# Fitting a nanobody to dihydrofolate reductase

This site on a gammaproteobacterial dihydrofolate reductase poses a mixed chemical problem: acidic and basic side chains lie close to hydrophobic ones. A binder has to cover the greasy surface while compensating any charges it strips of water.

The target sequence: MSVNYSLVAARSRNHIIGRDADIPWQVKGEQALFKKITLGGCLVMGRRTFESIGRPLPGRISIVVTRQNDYKPEGCLVAHDIEEGLKQAEASERPIFVIGGGELYAATLARAQRVHLTTIDLEVEGNVFFPQFPTDAFTCTHTEHFQSNHNYCYQIFDRNQTEVP

The starting nanobody (VHH): EVQLVESGGGLVQPGGSLRLSCAASGFSINTRIMSWVRQAPGKGLEWIGRIYGGGETYYNPSLKSLVTISRDNSKNTLYLQMNSLRAEDTATYYCATKGSKRYLPDAMDYWGQGTTVTVSS

Predicted starting complex, target first:
């Protein structure tokens, strides 16, 4: 079953998205950008990502993907694999955003229609990477630069269409 | 109503051990990141460590050999075991949980009132 969804991610210049359970940077403005991108949408996330946020985000539907039985965070939908999570998200009829962590990004990038990618202008040590980005499959359709305590660059990548009209 | 109540502080001699407790109410501790943080007199906050709902623990590297975080889900209670205590471990110890936006340290929504540990000979 084909579901139209986007990824939303922030990474360092050396493609780090985390170190174990930590995000190895703090950047003013990145949360407001994330809110602007995702408000009104349906968020699909792993359990550890949800727990790092701490509660469902206002104005969005939260779907938490976990194998744990009886995991019932208040205000969230729960799925026990990514396919179930995407089907639930499709039923919402809202824009669908996969927001992490690394395992979910890796499982979903190959079929994503759009990637919202913020690159933080620093290199950090870490052990969780954003997946290898298949640049031949996407076109960058938006680039915006921000100055902050660490500068960052927000890009939108749209999956190339190969069909003849 | 979310509440966090720490207990188990007190006076302990150098080299001693102490276990602190954090009783949580208003939520299940197995669905949130729980953290321990301390503040020595006249100092800023120092992160000790955290535990995820799945049981994964992470520690401040400078304290890793001295502390252990555990929990009892049936009692909805978080624990901090501290060993080989020194005078510099004198502080107020807080448990906390996140309840806000991703990426920010000030995203911790709920704090207990703290329990004081004094290490003195």
């Amino acid at each position: 079953m084909s579901v139209n969804y986007s990824l939303v991610a922030a990474r360092s210049r050396n493609h780090i998205i985390g170190r174990d359970a930590d995000i190895p940077w703090q950047v003013k403005g990145e949360q407001a950008l994330f809110k602007k991108i995702t408000l009104g949408g349906c968020l699909v996330m792993g359990r550890r990502t949800f727990e790092s946020i701490g509660r469902p985000l206002p104005g969005r539907i939260s779907i938490v993907v976990t194998r744990q039985n009886d995991y019932k965070p208040e205000g969230c939908l729960v799925a026990h694999d990514i396919e179930e999570g995407l089907k639930q998200a499709e039923a919402s009829e809202r824009p669908i955003f996969v927001i992490g962590g690394g395992e979910l990004y890796a499982a979903t990038l190959a079929r994503a229609q759009r990637v919202h990618l913020t690159t933080i202008d620093l290199e950090v040590e870490g052990n969780v990477f954003f997946p290898q980005f298949p640049t031949d499959a996407f076109t960058c359709t938006h680039t915006e630069h921000f100055q902050s305590n660490h500068n960052y660059c927000y890009q939108i990548f749209d999956r190339n269409q190969t069909e003849v009209p | 109503e979310v509440q966090l109540v720490e207990s188990g502080g007190g006076l302990v001699q150098p080299g001693g051990s102490l276990r602190l407790s954090c009783a949580a109410s208003g939520f299940s501790i197995n669905t949130r990141i729980m953290s321990w943080v301390r503040q020595a007199p006249g100092k800023g906050l120092e992160w000790i460590g955290r535990i995820y709902g799945g049981g994964e623990t992470y520690y401040n590297p400078s304290l890793k050999s001295l502390v252990t975080i555990s929990r009892d889900n049936s009692k909805n209670t978080l624990y901090l075991q501290m060993n080989s205590l020194r005078a510099e471990d004198t502080a107020t110890y807080y448990c906390a949980t996140k309840g806000s936006k991703r990426y920010l340290p000030d995203a911790m929504d709920y704090w207990g009132q703290g329990t004081t540990v004094t290490v003195s000979s």

All structures and binding effects described here were computed, not measured. Residues are numbered sequentially along each chain, without an antibody numbering scheme. In each round, a script mutated the current lead, beginning with a design that had no reliably predicted position on the target.

## CDR3 and CDR1

Round 1 combined S100L and L104H in CDR3, where neither original residue had assignable contacts. For this pair, the model expected binding to fall. The variant could not be placed reliably either, so there was no structural explanation, and both mutations were dropped.

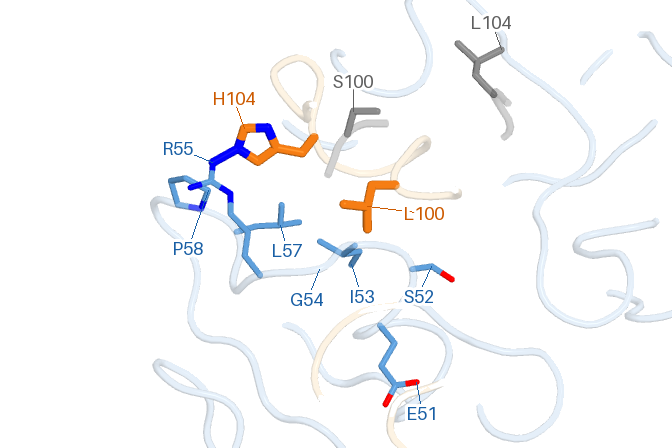
S100L and L104H near target E51, S52, I53 and R55, with the old binder laid onto the new pose (old side chains gray, new ones orange, target residues blue). Throughout, dashed lines are the polar contacts of just the one model drawn; the text goes by what most predictions agree on, which may be fewer bonds.

Round 2 paired N30M in CDR1 with K98Y in CDR3, again with no known partners for the old residues. Predicted binding stayed about level. The placement remained uncertain, and the starting design stayed in the lead.

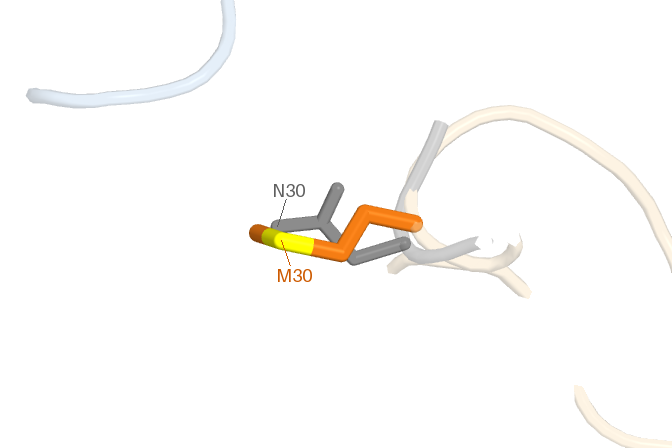
N30M, with no target residue near enough to draw.

Round 3 removed the same asparagine's side chain with N30G. In the prediction, this variant seemed to bind more strongly than the current lead, and it took over. The nanobody now had a credible pose, with G30 just grazing target E51 and Y71. Such light contact explained little; glycine may instead have let CDR1 adopt a backbone shape that other residues resist.

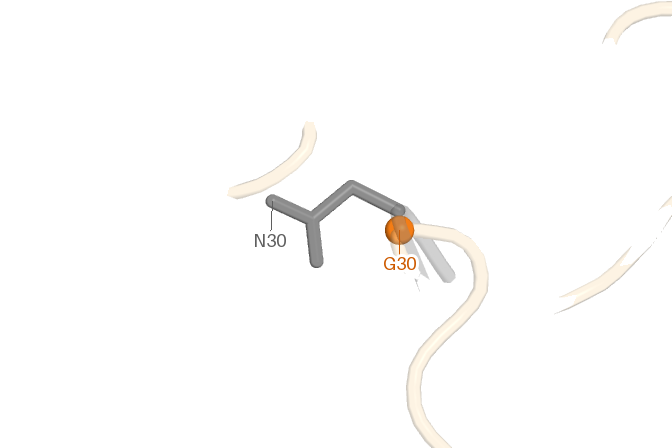
N30G, shown without target residues because none lies close enough.

Round 4 brought I29L in CDR1 and P105D in CDR3. I29 had no persistent target contact, while P105 rested against target Q31. The variant was computed to perform better than the current lead, and both mutations were kept.

L29 still had no regular partner, but D105 formed a salt bridge with target K35. Elsewhere, the backbone of binder G54 gained a hydrogen bond to target E51, and binder Y103 lost its packing against target I23. The new charge pair or the release of proline's backbone constraint might have helped, but neither mutation was tested alone.

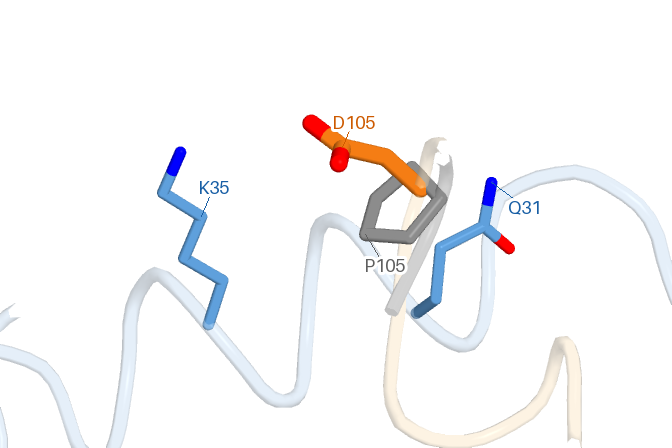
P105D beside target Q31 and K35.

## Charged contacts and the CDR1 edge

Round 5 tested D106L, replacing a CDR3 aspartate that formed a salt bridge with target R55. The model expected binding to fall sharply, and the mutation was rejected. No dependable pose remained. Leucine is roughly aspartate's size but cannot pair with arginine, so the lost charge was the likely cause.

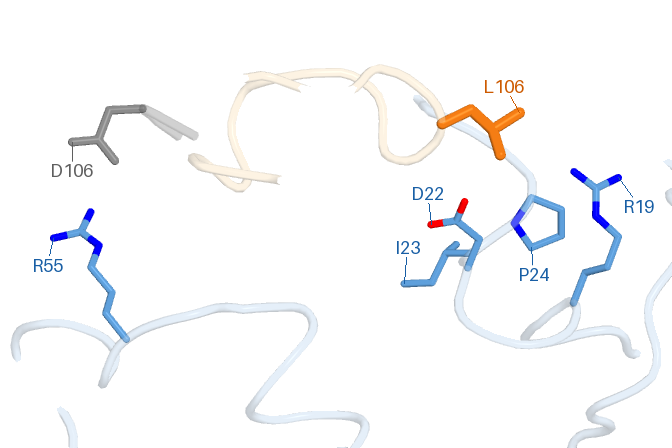
D106L laid onto the earlier design's pose, near target R19, D22 and R55.

Round 6 made T31V in CDR1, where threonine lay against target Y71 and P73. Modelled binding stayed about level, so the lead kept threonine. Valine touched the same residues plus target F50, and binder R50 gained a hydrogen bond to the backbone of target D20. Threonine and valine have similar shapes, which suggested that shape mattered more here than the hydroxyl.

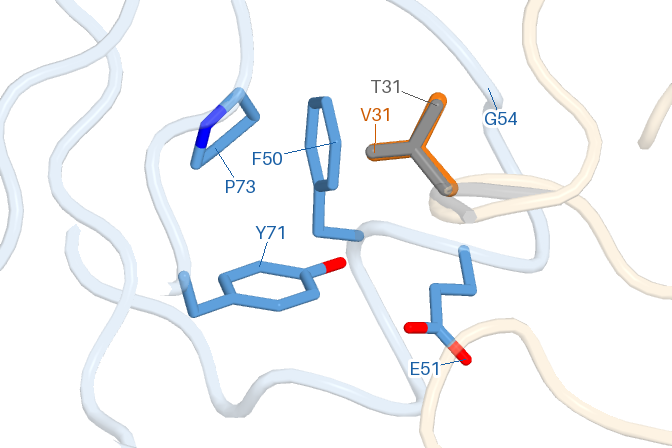
T31V with target F50, Y71 and P73.

Round 7 combined T31D, on that same patch, with R50I in CDR2. R50 had packed against target A21 and formed a salt bridge with target D22. The variant seemed, by prediction, to bind far less strongly than the current lead and was discarded. It could no longer be placed with confidence. Putting a charge against nonpolar rings and removing a salt bridge were both plausible costs, but their shares could not be separated.

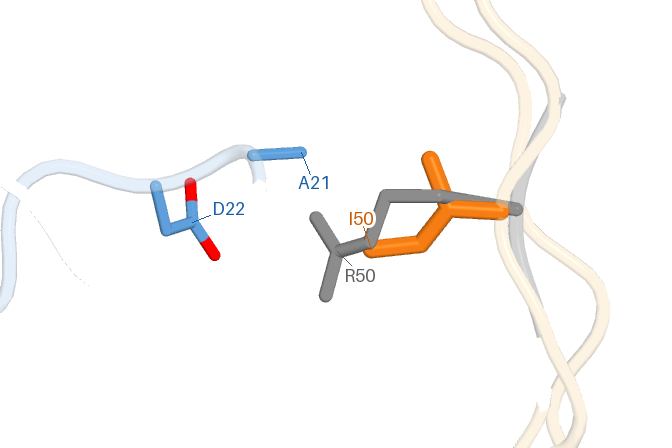
R50I laid onto the earlier design's pose, beside target A21 and D22.

Round 8 tried R102L in CDR3. The arginine lay against target A10, I23 and E30 and paired with the charge of E30. Against the target, the variant was predicted to perform far worse than the current lead, so arginine stayed. The pose became unreliable, probably because leucine offered hydrocarbon surface without arginine's reach or positive tip.

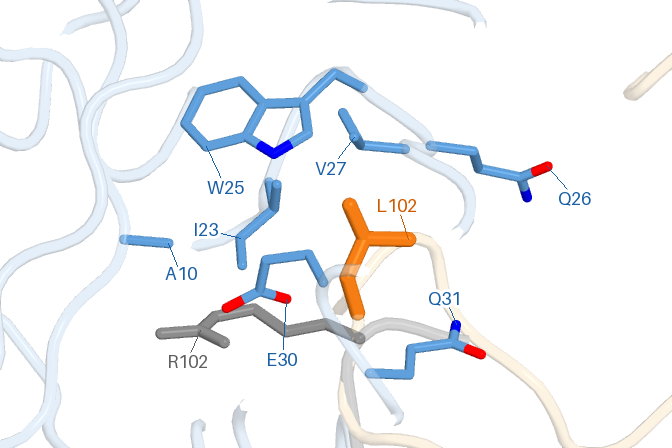
R102L among target A10, I23, E30 and Q31.

Round 9 joined G53R in CDR2 to K101S in CDR3. The backbone of G53 hydrogen-bonded to target E51, whereas K101 only brushed target Q26 and Q31. The model expected a steep fall in binding, and neither mutation was kept. No trustworthy pose emerged. Arginine may have crowded the close backbone approach to E51, although losing the lysine could also have mattered.

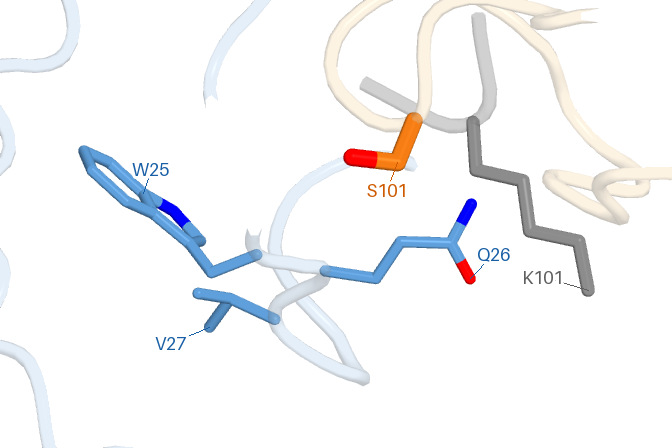
K101S near target W25, Q26 and V27.

## Around the target's R47 to I53 helix

Round 10 introduced I33K in CDR1 and G54D in CDR2. I33 packed against target E51 and S52, and the backbone of binder G54 hydrogen-bonded to target E51 and Q68. Given these mutations, predicted binding dropped, and the lead was unchanged.

K33 formed a salt bridge with target D22 and a backbone-to-backbone hydrogen bond with target E51. D54 paired with target R48, but binder E56 lost its salt bridge to target R47. The new pairs may not have repaid that loss and the cost of dehydrating extra charges, though neither mutation could be blamed individually.

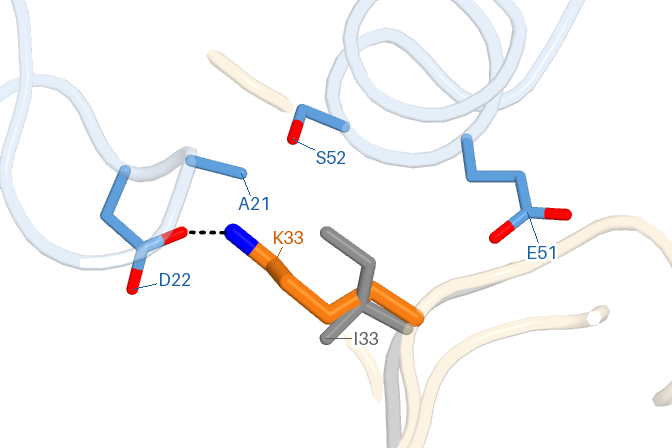
I33K with target A21, D22, E51 and S52.

Round 11 made Y103I in CDR3, where tyrosine nestled against the hydrophobic target residues F34, I53 and L57. The modelled variant seemed to bind less strongly than the current lead and was set aside. Isoleucine touched the same residues, so a change of partners did not explain the loss. The larger, flat ring perhaps filled the space better.

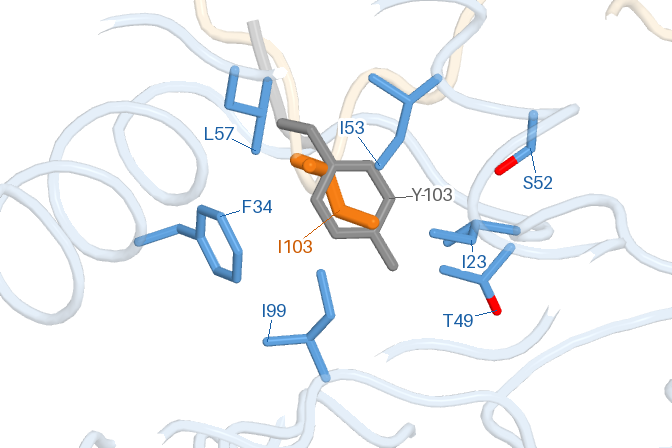
Y103I among target F34, I53, L57 and I99.

Round 12 returned to the isoleucine lying against target E51 and S52, this time with I33L. The variant was predicted to perform better than the current lead and replaced it.

L33 packed against target A21 and S52, and its backbone hydrogen-bonded to that of target E51. Binder R50 gained packing against target D22, while binder G54 lost its hydrogen bond to E51. Moving the side-chain branch away from the backbone may have allowed a closer approach. Lysine, also unbranched at the beta carbon, had made the same backbone bond, but leucine did so without adding charge.

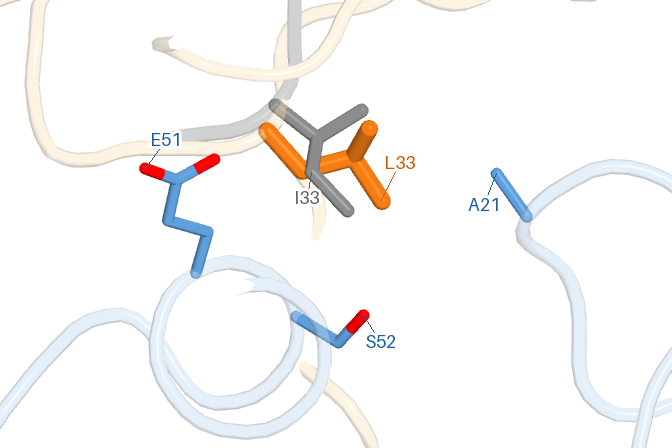
I33L beside target A21, E51 and S52.

## The CDR2 face

Round 13 tested Y52R, replacing a ring that lay against target A21, R48 and E51. The model expected binding to fall a long way, so tyrosine was retained. The variant had no convincing pose. Although arginine could in principle pair with E51, it probably sacrificed the ring's packing and brought positive charge too near target R48.

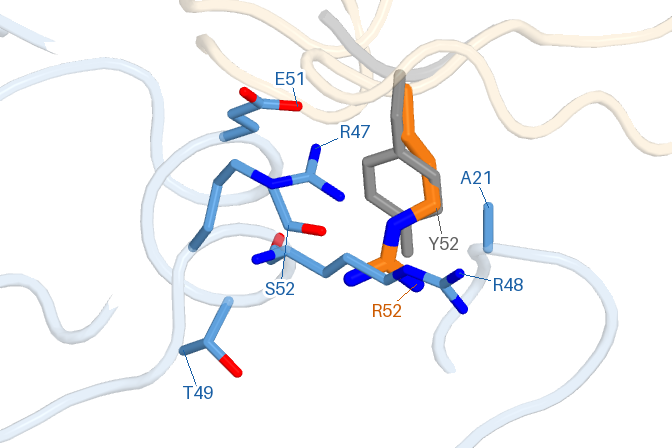
Y52R laid onto the earlier design's pose, near target A21, R48 and E51.

Round 14 made Y58E. This tyrosine covered target D20 and A21 and hydrogen-bonded to target R48. Computed binding dropped steeply, and the mutation was discarded. E58 made a salt bridge with R48, but the ring's contacts were gone, as was the packing of binder L33 against target A21 and binder R50 against target D22. The tyrosine apparently supported a wider patch that a charge pair could not replace.

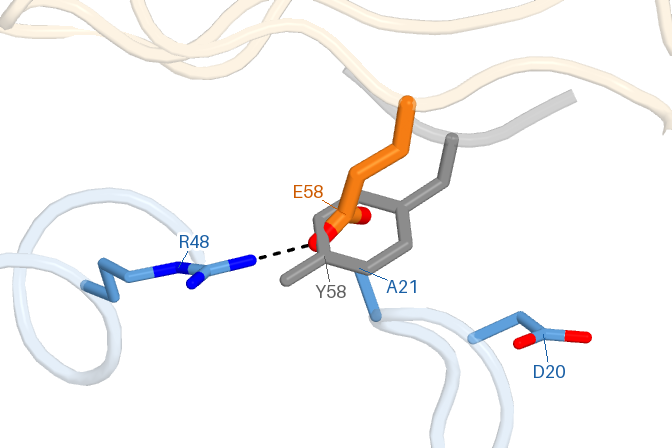
Y58E with target D20, A21 and R48.

Round 15 tried G53Y at the glycine whose backbone bonded to target E51. In the prediction, the variant seemed to bind far less strongly than the current lead, so glycine stayed. As with the variant carrying G53R, the pose became uncertain. This time the position was isolated, suggesting that it either lacked room for a large side chain or needed glycine's backbone angles.

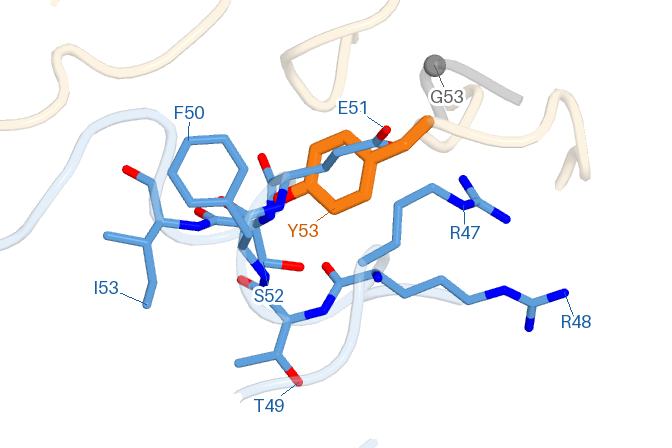
G53Y laid onto the earlier design's pose, along target R47 to I53.

Round 16 combined G54L in CDR2 with M108K in CDR3. Binder G54 only skimmed target R47, E51 and Q68, and M108 had no lasting target contact. The variant was computed to outperform the current lead, and both mutations were kept.

L54 packed against target R47 and Q68, while K108 found no consistent partner. In CDR3, K101 gained a backbone hydrogen bond to target Q31, R102 reached target A9, and D105 traded its salt bridge with target K35 for packing against Q31. Leucine may have covered the aliphatic parts of its polar neighbors, but the CDR3 changes could also have contributed, so the credit belonged to the pair.

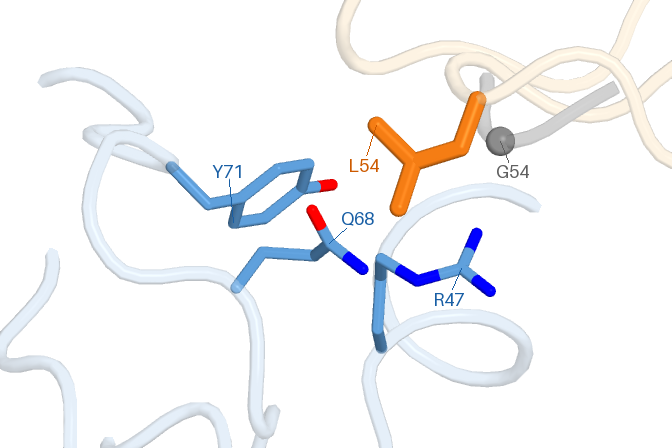
G54L beside target R47, Q68 and Y71.

## The interface as a whole

The best design came from round 16 and carried I29L, N30G, I33L, G54L, P105D and M108K. Its predicted binding was far better than that of the start, and its interface was modelled with confidence.

Its sequence: EVQLVESGGGLVQPGGSLRLSCAASGFSLGTRLMSWVRQAPGKGLEWIGRIYGLGETYYNPSLKSLVTISRDNSKNTLYLQMNSLRAEDTATYYCATKGSKRYLDDAKDYWGQGTTVTVSS

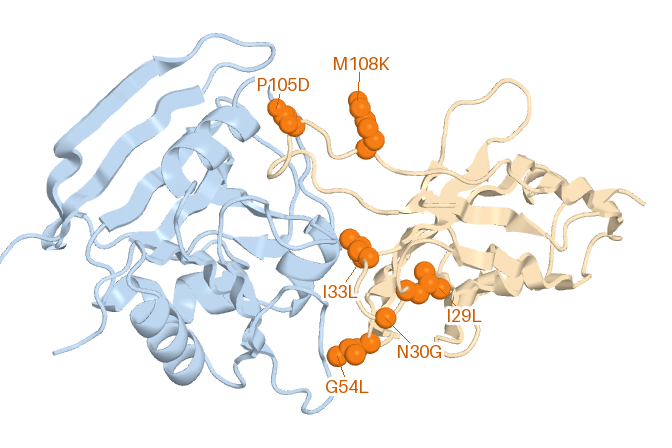
The final complex, with the target pale blue, the binder pale orange and side chains that differ from the start as orange spheres.

The predictions favor a binder that meets the target's charges at specific points: arginine at 102 for target E30, aspartate at 106 for target R55 and, less certainly, arginine at 50 for target D22. They favor tyrosines at 52 and 58 around target A21 and R48, and another at 103 against target F34, I53, L57 and I99.

Near target E51, the preferred binder residues are glycine at 30 and 53 and leucine at 33, with the backbones of 33 and 53 supplying hydrogen bonds. Binder position 31 accepts threonine or valine. Leucine at 54 looks useful, although it was only tested alongside another mutation.

The predictions argue against bulk at binder position 53, hydrophobic replacements for R102 or D106, and giving up an interface tyrosine, even in exchange for a new salt bridge.